Q: The target is chorismate mutase from Selenomonadaceae: MQGIRGAITVENDTKEEIIVAVQKMLKSILSENDITSEDIGAAIFSATDDIKSAFPAFAARQLPGWNLVPLFDAQQLDIENSIRKCIRVLLLVNTDKTQKEIKHIYLGRAATLRPDIH
The binder is a nanobody, starting as: QVQLQESGGGLVQPGGSLRLSCAASGDLSSIDFVGWYRQAPGHQRELVAVKISGDFSIYTESVKGRFTISRDNARKMVYLQMNSLKPEDTAVYYCNAEKFVGGGGYVYSHEYWGQGTQVTVSS

Folding the sequences together gives this model.
Amino acid sequence: MQGIRGAITVENDTKEEIIVAVQKMLKSILSENDITSEDIGAAIFSATDDIKSAFPAFAARQLPGWNLVPLFDAQQLDIENSIRKCIRVLLLVNTDKTQKEIKHIYLGRAATLRPDIH
Amino acid sequence: QVQLQESGGGLVQPGGSLRLSCAASGDLSSIDFVGWYRQAPGHQRELVAVKISGDFSIYTESVKGRFTISRDNARKMVYLQMNSLKPEDTAVYYCNAEKFVGGGGYVYSHEYWGQGTQVTVSS
Repeated sequence: MQGIRGAITVENDTKEEIIVAVQKMLKSILSENDITSEDIGAAIFSATDDIKSAFPAFAARQLPGWNLVPLFDAQQLDIENSIRKCIRVLLLVNTDKTQKEIKHIYLGRAATLRPDIH
Repeated sequence: QVQLQESGGGLVQPGGSLRLSCAASGDLSSIDFVGWYRQAPGHQRELVAVKISGDFSIYTESVKGRFTISRDNARKMVYLQMNSLKPEDTAVYYCNAEKFVGGGGYVYSHEYWGQGTQVTVSS
């Protein structure tokens, strides 16, 4: 079992932008790590308090093959000067990959969460 | 360098149709997501449509059933078919492309934007 992290931001708090953002993030995680939704034991989302127009779990449920994936939405910690309008996920997955082989996904303004990646 | 060039905008009457085209050039050999955004004067740029996969696209509510995004990979073209146009659809329309870039166990993306094409729907 391995954990896979993702993060993405939206520019506007709208239902459609949240759905697009979550689905881009999840599709990227699955393709870059060679997994399918059947490999996912759980998906734990967090969102900053300026995300109000849709649950991240709702966006995930709209993807084909995600109807049986356990989903949970949490409030992101409200830390001063942290990235705004940000959605994060932790996937718990069944895989033969090692931690070193896992690829974590940082899209939009969330790329600044790992400034050492440049 | 990746460049995007929109075309097909113009003046149209309410109820009319337009097809926007977006040509990709440069080193955009694999694009992970394509989309269309629009911006009216005094407003933020907003989502119109994004193609999530070959069979799945997301549209902003106000254009559902009227607009269709499509992609021709062989010609490196993205299209937006716009039917039943309304004055509220008046805006500059921008083509957007997103390409994943990886390294060191992390993946991020580069975004590319066109210069925009004006669509004006007047009564």
Where do they meet?

A: Every structure and binding effect here is predicted, not measured. Numbering runs sequentially along each chain, without an antibody scheme. Binder Phe33, Leu47 and several CDR2 side chains cover a target helix from Glu16 to Lys27, and binder Glu98 forms a salt bridge with target Lys24. CDR3 lies along a target strand, making backbone hydrogen bonds to that strand's His104 and Tyr106.

Q: What does the binder mutation p.Gly105Glu do?

A: Gly105, in CDR3, hydrogen-bonds to the backbone of target His104. Predicted binding stays about the same, so the starting design stands. Glutamate keeps that bond, which needs no side chain, and adds no contact.

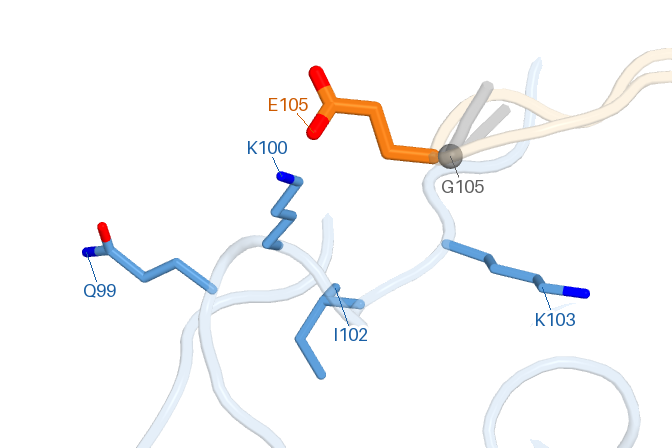
Position 105 in p.Gly105Glu, with the old residue gray, the new one orange, and target Gln99, Lys100, Ile102 and Lys103 blue. Each close-up shows one of several predicted models, with close polar atoms joined by dashes; a bond that most other predictions lack is treated as absent in the text.

Q: And p.Tyr106Phe next door?

A: Binder Tyr106 rests against target His104, Tyr106, Arg114 and Ile117. The modelled interaction is essentially unchanged, and the mutation is left out. Phenylalanine holds on to target His104 and Tyr106 only, suggesting that the hydroxyl and the other contacts are dispensable.

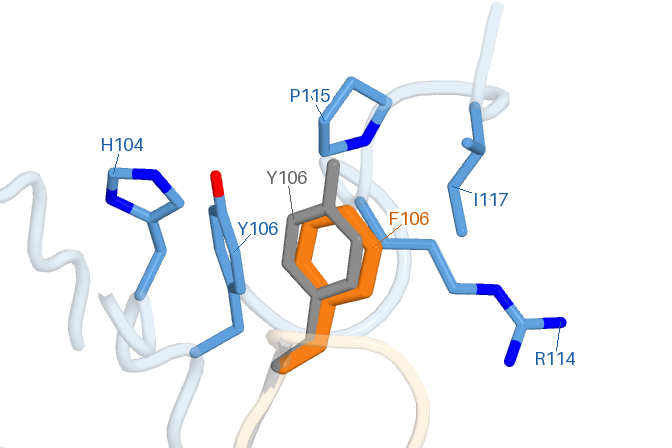
The p.Tyr106Phe mutation beside target His104, Tyr106, Arg114 and Ile117.

Q: What about p.Asp32Asn with p.Tyr108Val?

A: Asp32 in CDR1 has no lasting contact, while Tyr108 in CDR3 grazes target Tyr106, Leu107, Ala111 and Ile117. The predicted effect is neutral, and neither is kept. Asn32 finds no partner, and Val108 settles against target Ala111 and Ile117. Some contacts on the helix also shift, to no net benefit.

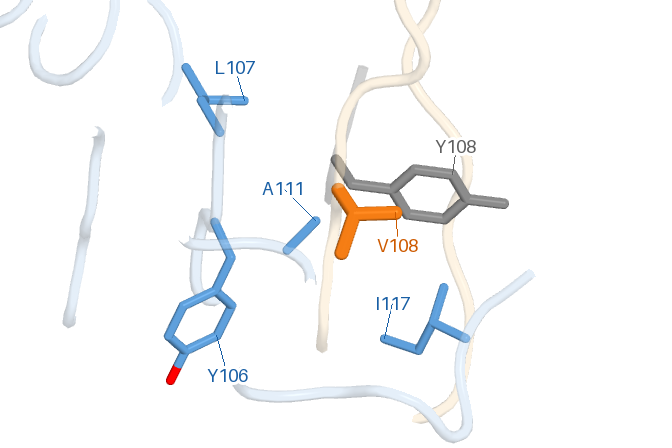
The p.Tyr108Val mutation near target Tyr106, Leu107, Ala111 and Ile117.

Q: How does p.Phe33Tyr with p.Ser109Val fare?

A: Phe33 in CDR1 leans on target Lys24, and Ser109 in CDR3 skims target Tyr106, Leu107 and Gly108. This design is predicted to bind far worse and is dropped. Tyr33 still meets Lys24, and Val109 contacts Leu107, so the contacts don't explain the loss. Burying a hydroxyl or crowding the backbone with a branched side chain could be costly, but neither is isolated.

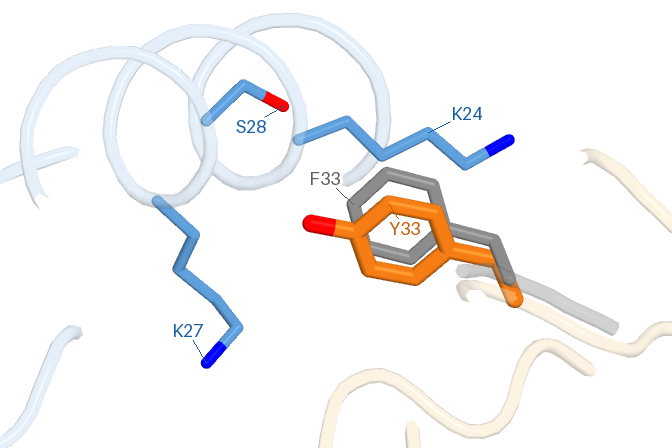
The p.Phe33Tyr mutation beside target Lys24, Lys27 and Ser28.

Q: What happens with p.Ile58Leu, p.Phe100Trp and p.Tyr108Lys?

A: Ile58 in CDR2 covers target Ile19 and Val20, Phe100 in CDR3 covers target Ser28 and Leu107, and Tyr108 makes only glancing contact. The modelled interaction gets weaker, so none is kept. Leu58 trades target Val20 for Glu16, Trp100 leaves Leu107 to lie on target Lys24, Lys27 and Ser28, and Lys108 touches target Ala111. Lost hydrophobic contact may contribute, though no single mutation can be blamed.

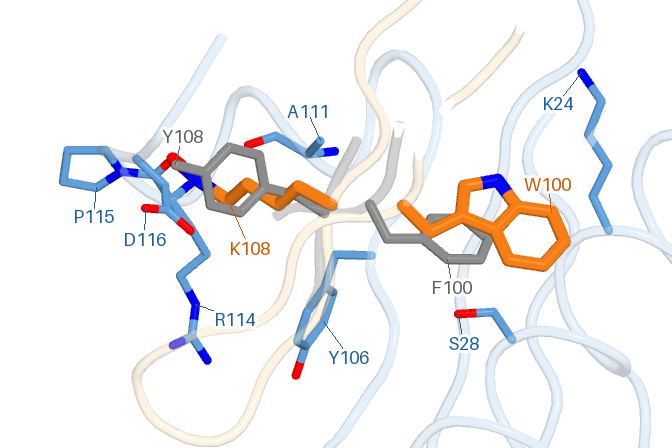
The p.Phe100Trp and p.Tyr108Lys mutations with target Lys24, Ser28, Ala111 and Arg114.

Q: And p.Tyr108Trp with p.Ser109Ile?

A: Both original residues only brush the region around target Leu107. The predicted effect is negative, and the pair is discarded. Trp108 reaches target Tyr106 and Ala111, while Ile109 meets Leu107 and binder Phe100 loses it. Positions 100 and 109 may compete for that leucine.

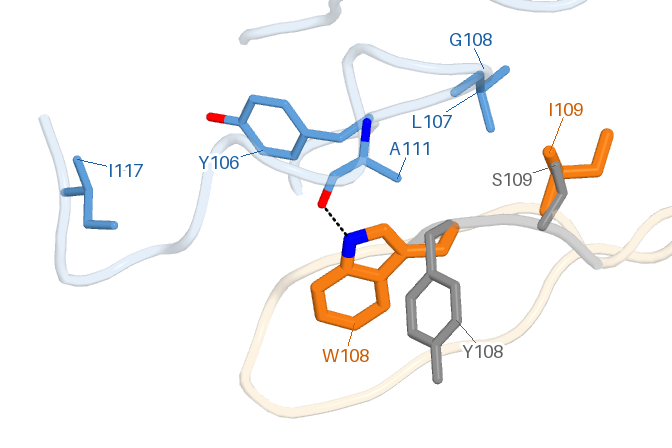
The p.Tyr108Trp and p.Ser109Ile mutations near target Tyr106, Leu107 and Ala111.

Q: What does p.Gly103Leu do?

A: Gly103 in CDR3 is just within reach of target Ile117. Predicted binding hardly moves, and glycine stays. Leucine makes the same faint contact, so its extra bulk apparently goes unused.

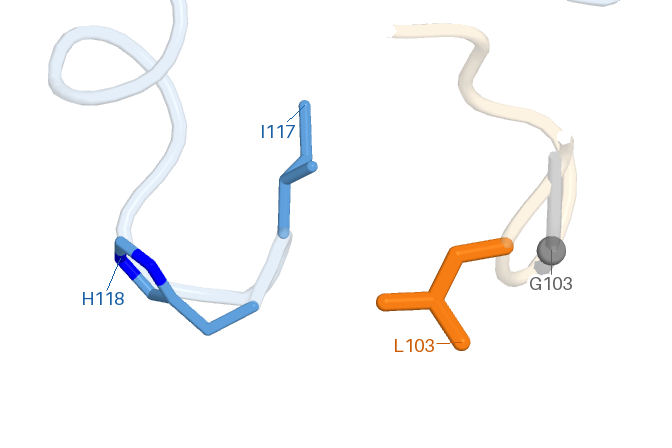
The p.Gly103Leu mutation near target Ile117 and His118.

Q: How about pairing p.Tyr108Val with p.Ser109Ile?

A: These again replace light contacts around target Leu107. The design is predicted to bind worse and is set aside. Val108 touches target Ile117, and Ile109 again takes over Leu107 from binder Phe100. Since Val108 appears in a neutral design, suspicion falls on Ile109.

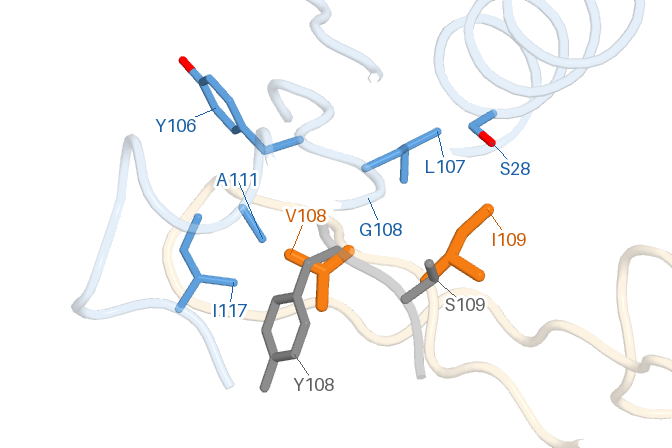
The p.Tyr108Val and p.Ser109Ile mutations with target Leu107, Ala111 and Ile117.

Q: And p.Ser109Tyr alone?

A: Serine only skirts target Tyr106 through Gly108. With tyrosine the modelled interaction gets weaker, so the start remains the best design so far. Yet the ring contacts target Lys24 and Leu107 and hydrogen-bonds to target Ser28. The added contacts don't account for the result, and fitting the ring may carry a cost.

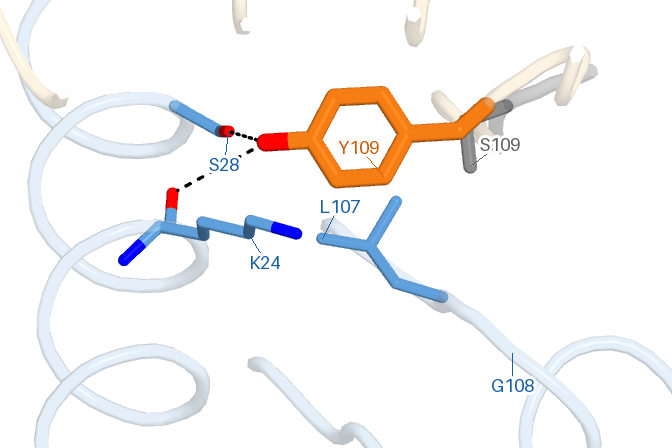
The p.Ser109Tyr mutation among target Lys24, Ser28, Leu107 and Gly108.

Q: What comes of p.Phe56Val, p.Tyr106Gln and p.Tyr108Glu?

A: Phe56 in CDR2 lies on target Gln23, binder Tyr106 spans the patch around target His104 and Arg114, and Tyr108 is loosely engaged. Predicted binding is about level, and none carries forward. Val56 moves to target Pro64, Gln106 contacts target Arg114 and Pro115, and Glu108 forms a salt bridge with that arginine. Gains and losses might cancel.

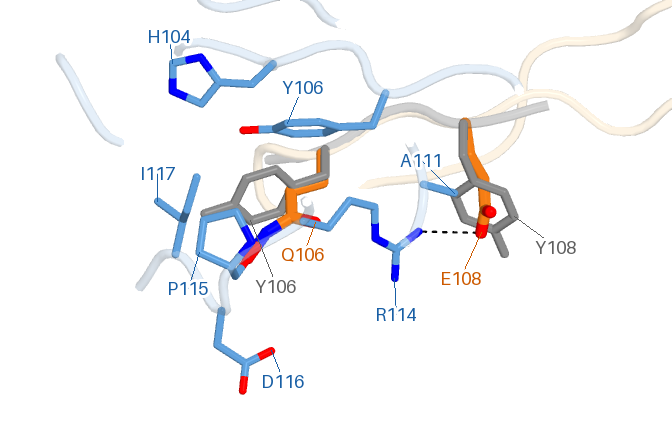
The p.Tyr106Gln and p.Tyr108Glu mutations near target His104, Arg114 and Pro115.

Q: What about p.Val50Trp with p.Val107Lys?

A: Val50 in CDR2 sits on target Val20. Val107 in CDR3 nestles against target Glu32, Lys103 and Ile105 while bonding to the strand's backbone. The predicted effect is negative, and both valines stay. Trp50 shifts to target Lys24, and binder Leu47 loses target Glu16 and Glu17 while gaining Val20. Lys107 keeps the backbone bonds but packs only against Ile105, and binder Asp32 ends up near the like-charged target Glu32. One or both replacements may be too large.

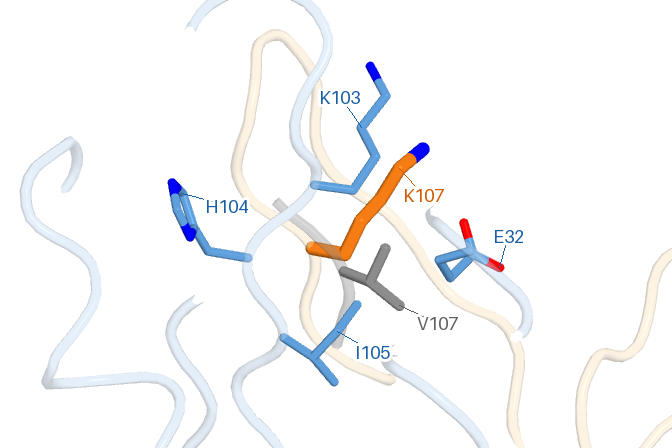
The p.Val107Lys mutation beside target Glu32, Lys103, His104 and Ile105.

Q: And p.Phe56Ile alone?

A: The original ring rests on target Gln23. This design is predicted to bind better and becomes the best design so far. Ile56 contacts target Pro64, and binder Leu47 and Ile52 both gain target Val20, with Leu47 leaving Glu16. A snugger hydrophobic fit is plausible. Val56 shows similar contacts without a gain, perhaps because it is smaller or its accompanying mutations offset it.

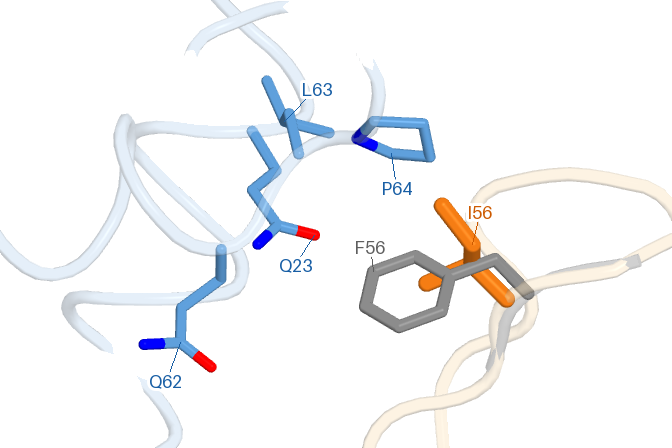
The p.Phe56Ile mutation with target Gln23, Leu63 and Pro64.

Q: On that design, what do p.Gly102Val and p.Tyr108Thr do?

A: Gly102 in CDR3 has no stable partner, and Tyr108 now leans on target Ile117. The modelled interaction gets stronger, so both join Ile56. Val102 lies against target Lys103, Thr108 meets target Tyr106, and binder Tyr106 gains target Asp116. Valine may use the hydrocarbon stretch of the lysine, but the credit can't be divided.

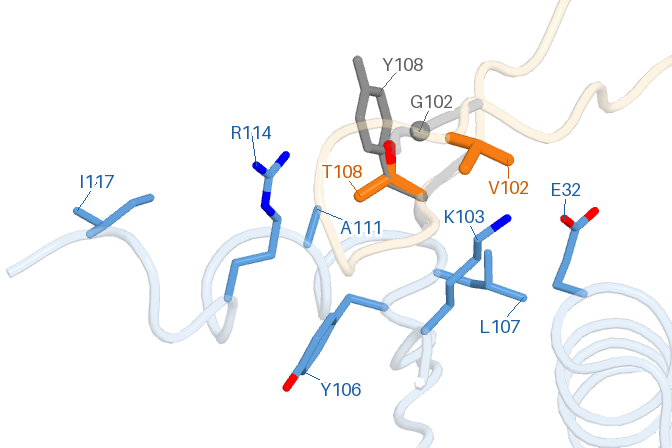
The p.Gly102Val and p.Tyr108Thr mutations near target Lys103, Tyr106 and Ile117.

Q: How does p.Ile58Val fare?

A: Ile58 covers target Ile19 and Val20. There is no clear change in predicted binding, so isoleucine stays. Valine keeps both contacts and adds target Glu16, suggesting that the extra carbon matters little.

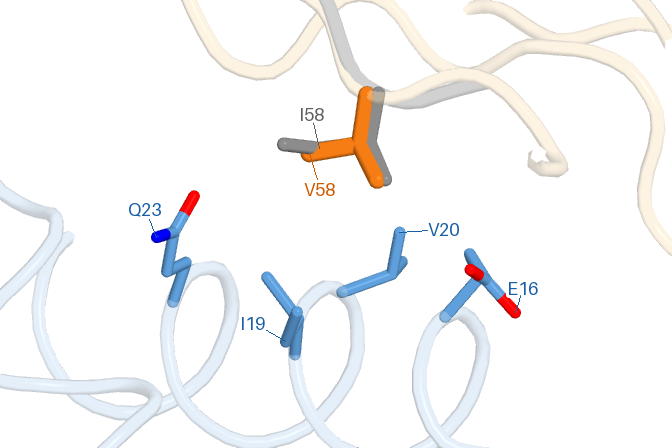
The p.Ile58Val mutation beside target Glu16, Ile19 and Val20.

Q: What about p.Phe100Leu, p.Gly105Arg and p.Ser109Met?

A: Phe100 contacts target Ser28 and Leu107, Gly105 bonds to target His104, and Ser109 grazes the Leu107 region. The predicted effect is positive, and all three enter the best design so far. Leu100 rests on target Ser28 and Glu32, Met109 takes Leu107, and Arg105 adds target Lys100 while keeping the backbone bond. Binder Thr108 loses target Tyr106.

Valine, isoleucine and tyrosine at 109 also reach Leu107 in designs predicted to bind worse, so that contact alone is not enough. Flexible, unbranched methionine may fit more easily, especially beside a smaller residue at 100, though no mutation is isolated here.

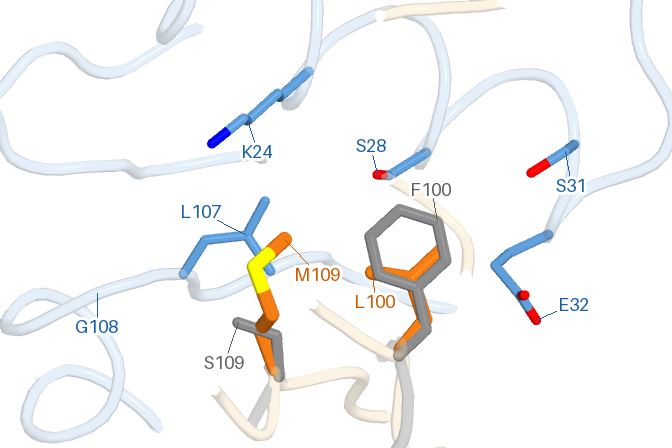
The p.Phe100Leu and p.Ser109Met mutations with target Ser28, Glu32 and Leu107.

Q: And p.Ser53Ala?

A: Ser53 in CDR2 touches target Lys27. The modelled interaction holds steady, and serine is retained. Alanine makes the same contact, so the hydroxyl seems unimportant.

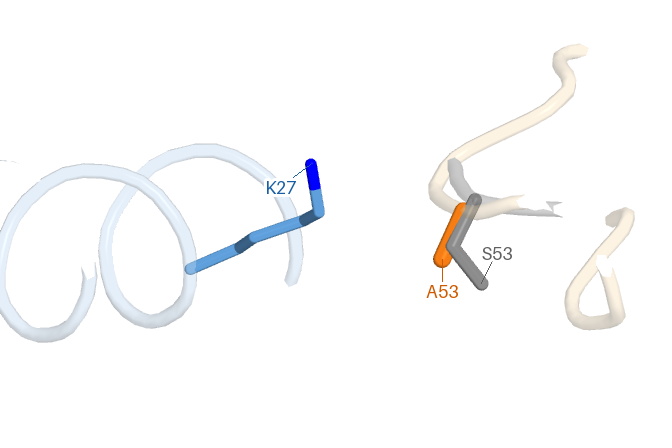
The p.Ser53Ala mutation beside target Lys27.

Q: What do p.Asp32Glu and p.Arg105Met do?

A: Binder Asp32 now just reaches target Lys27, while Arg105 contacts target Lys100 and bonds to His104. The design is predicted to bind about equally well and isn't adopted. Met105 preserves both interactions, so a positive charge there looks unnecessary. The binder's new Glu32 forms a salt bridge with Lys27, whose benefit may be offset by the cost of shedding water.

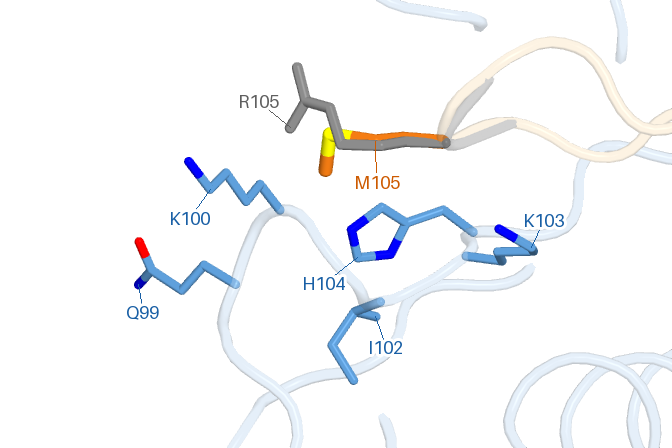
The p.Arg105Met mutation near target Lys100, Lys103 and His104.

Q: And p.Val102Arg?

A: Val102 lies against target Lys103. The predicted effect is neutral, so valine stays. Arginine switches to a salt bridge with target Glu32, and binder Val107 also loses Lys103, which looks like an even trade.

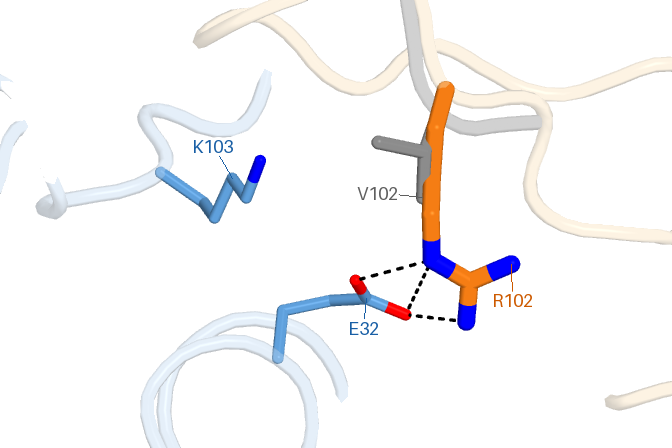
The p.Val102Arg mutation with target Glu32 and Lys103.

Q: Which design is best overall?

A: The one carrying p.Phe56Ile, p.Phe100Leu, p.Gly102Val, p.Gly105Arg, p.Tyr108Thr and p.Ser109Met. It is predicted to bind far better than the start, and its interface is modelled with confidence.
Its sequence is: QVQLQESGGGLVQPGGSLRLSCAASGDLSSIDFVGWYRQAPGHQRELVAVKISGDISIYTESVKGRFTISRDNARKMVYLQMNSLKPEDTAVYYCNAEKLVVGGRYVTMHEYWGQGTQVTVSS

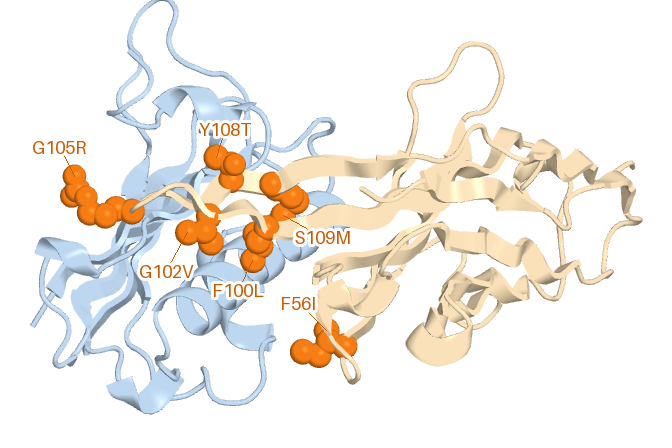
The whole final complex, with the target pale blue, the binder pale orange and the mutated side chains as orange spheres.

Q: So what does this target want from a binder?

A: The predictions favor compact hydrophobic side chains on the helix: binder Leu47, Val50, Ile52 and isoleucine or valine at 58 around target Val20. Nearby, Ile56 against target Pro64 is the only gain traced to a single mutation. Binder Phe33 and Glu98 hold target Lys24.

Along the strand, they favor backbone pairing through binder positions 105 and 107, with valine at 107 and a wide choice at 105. Val102 on target Lys103 is favored together with Thr108, as are Leu100 on target Ser28 and Glu32 and Met109 on target Leu107, together with Arg105.

They argue against tyrosine at binder position 109 and probably valine or isoleucine there. Binder Tyr33, Trp50, Trp100 and Lys107 also warrant caution, though each appears only in combination. Designs with new salt bridges show no clear predicted gain, so fit seems to matter more here than added charge.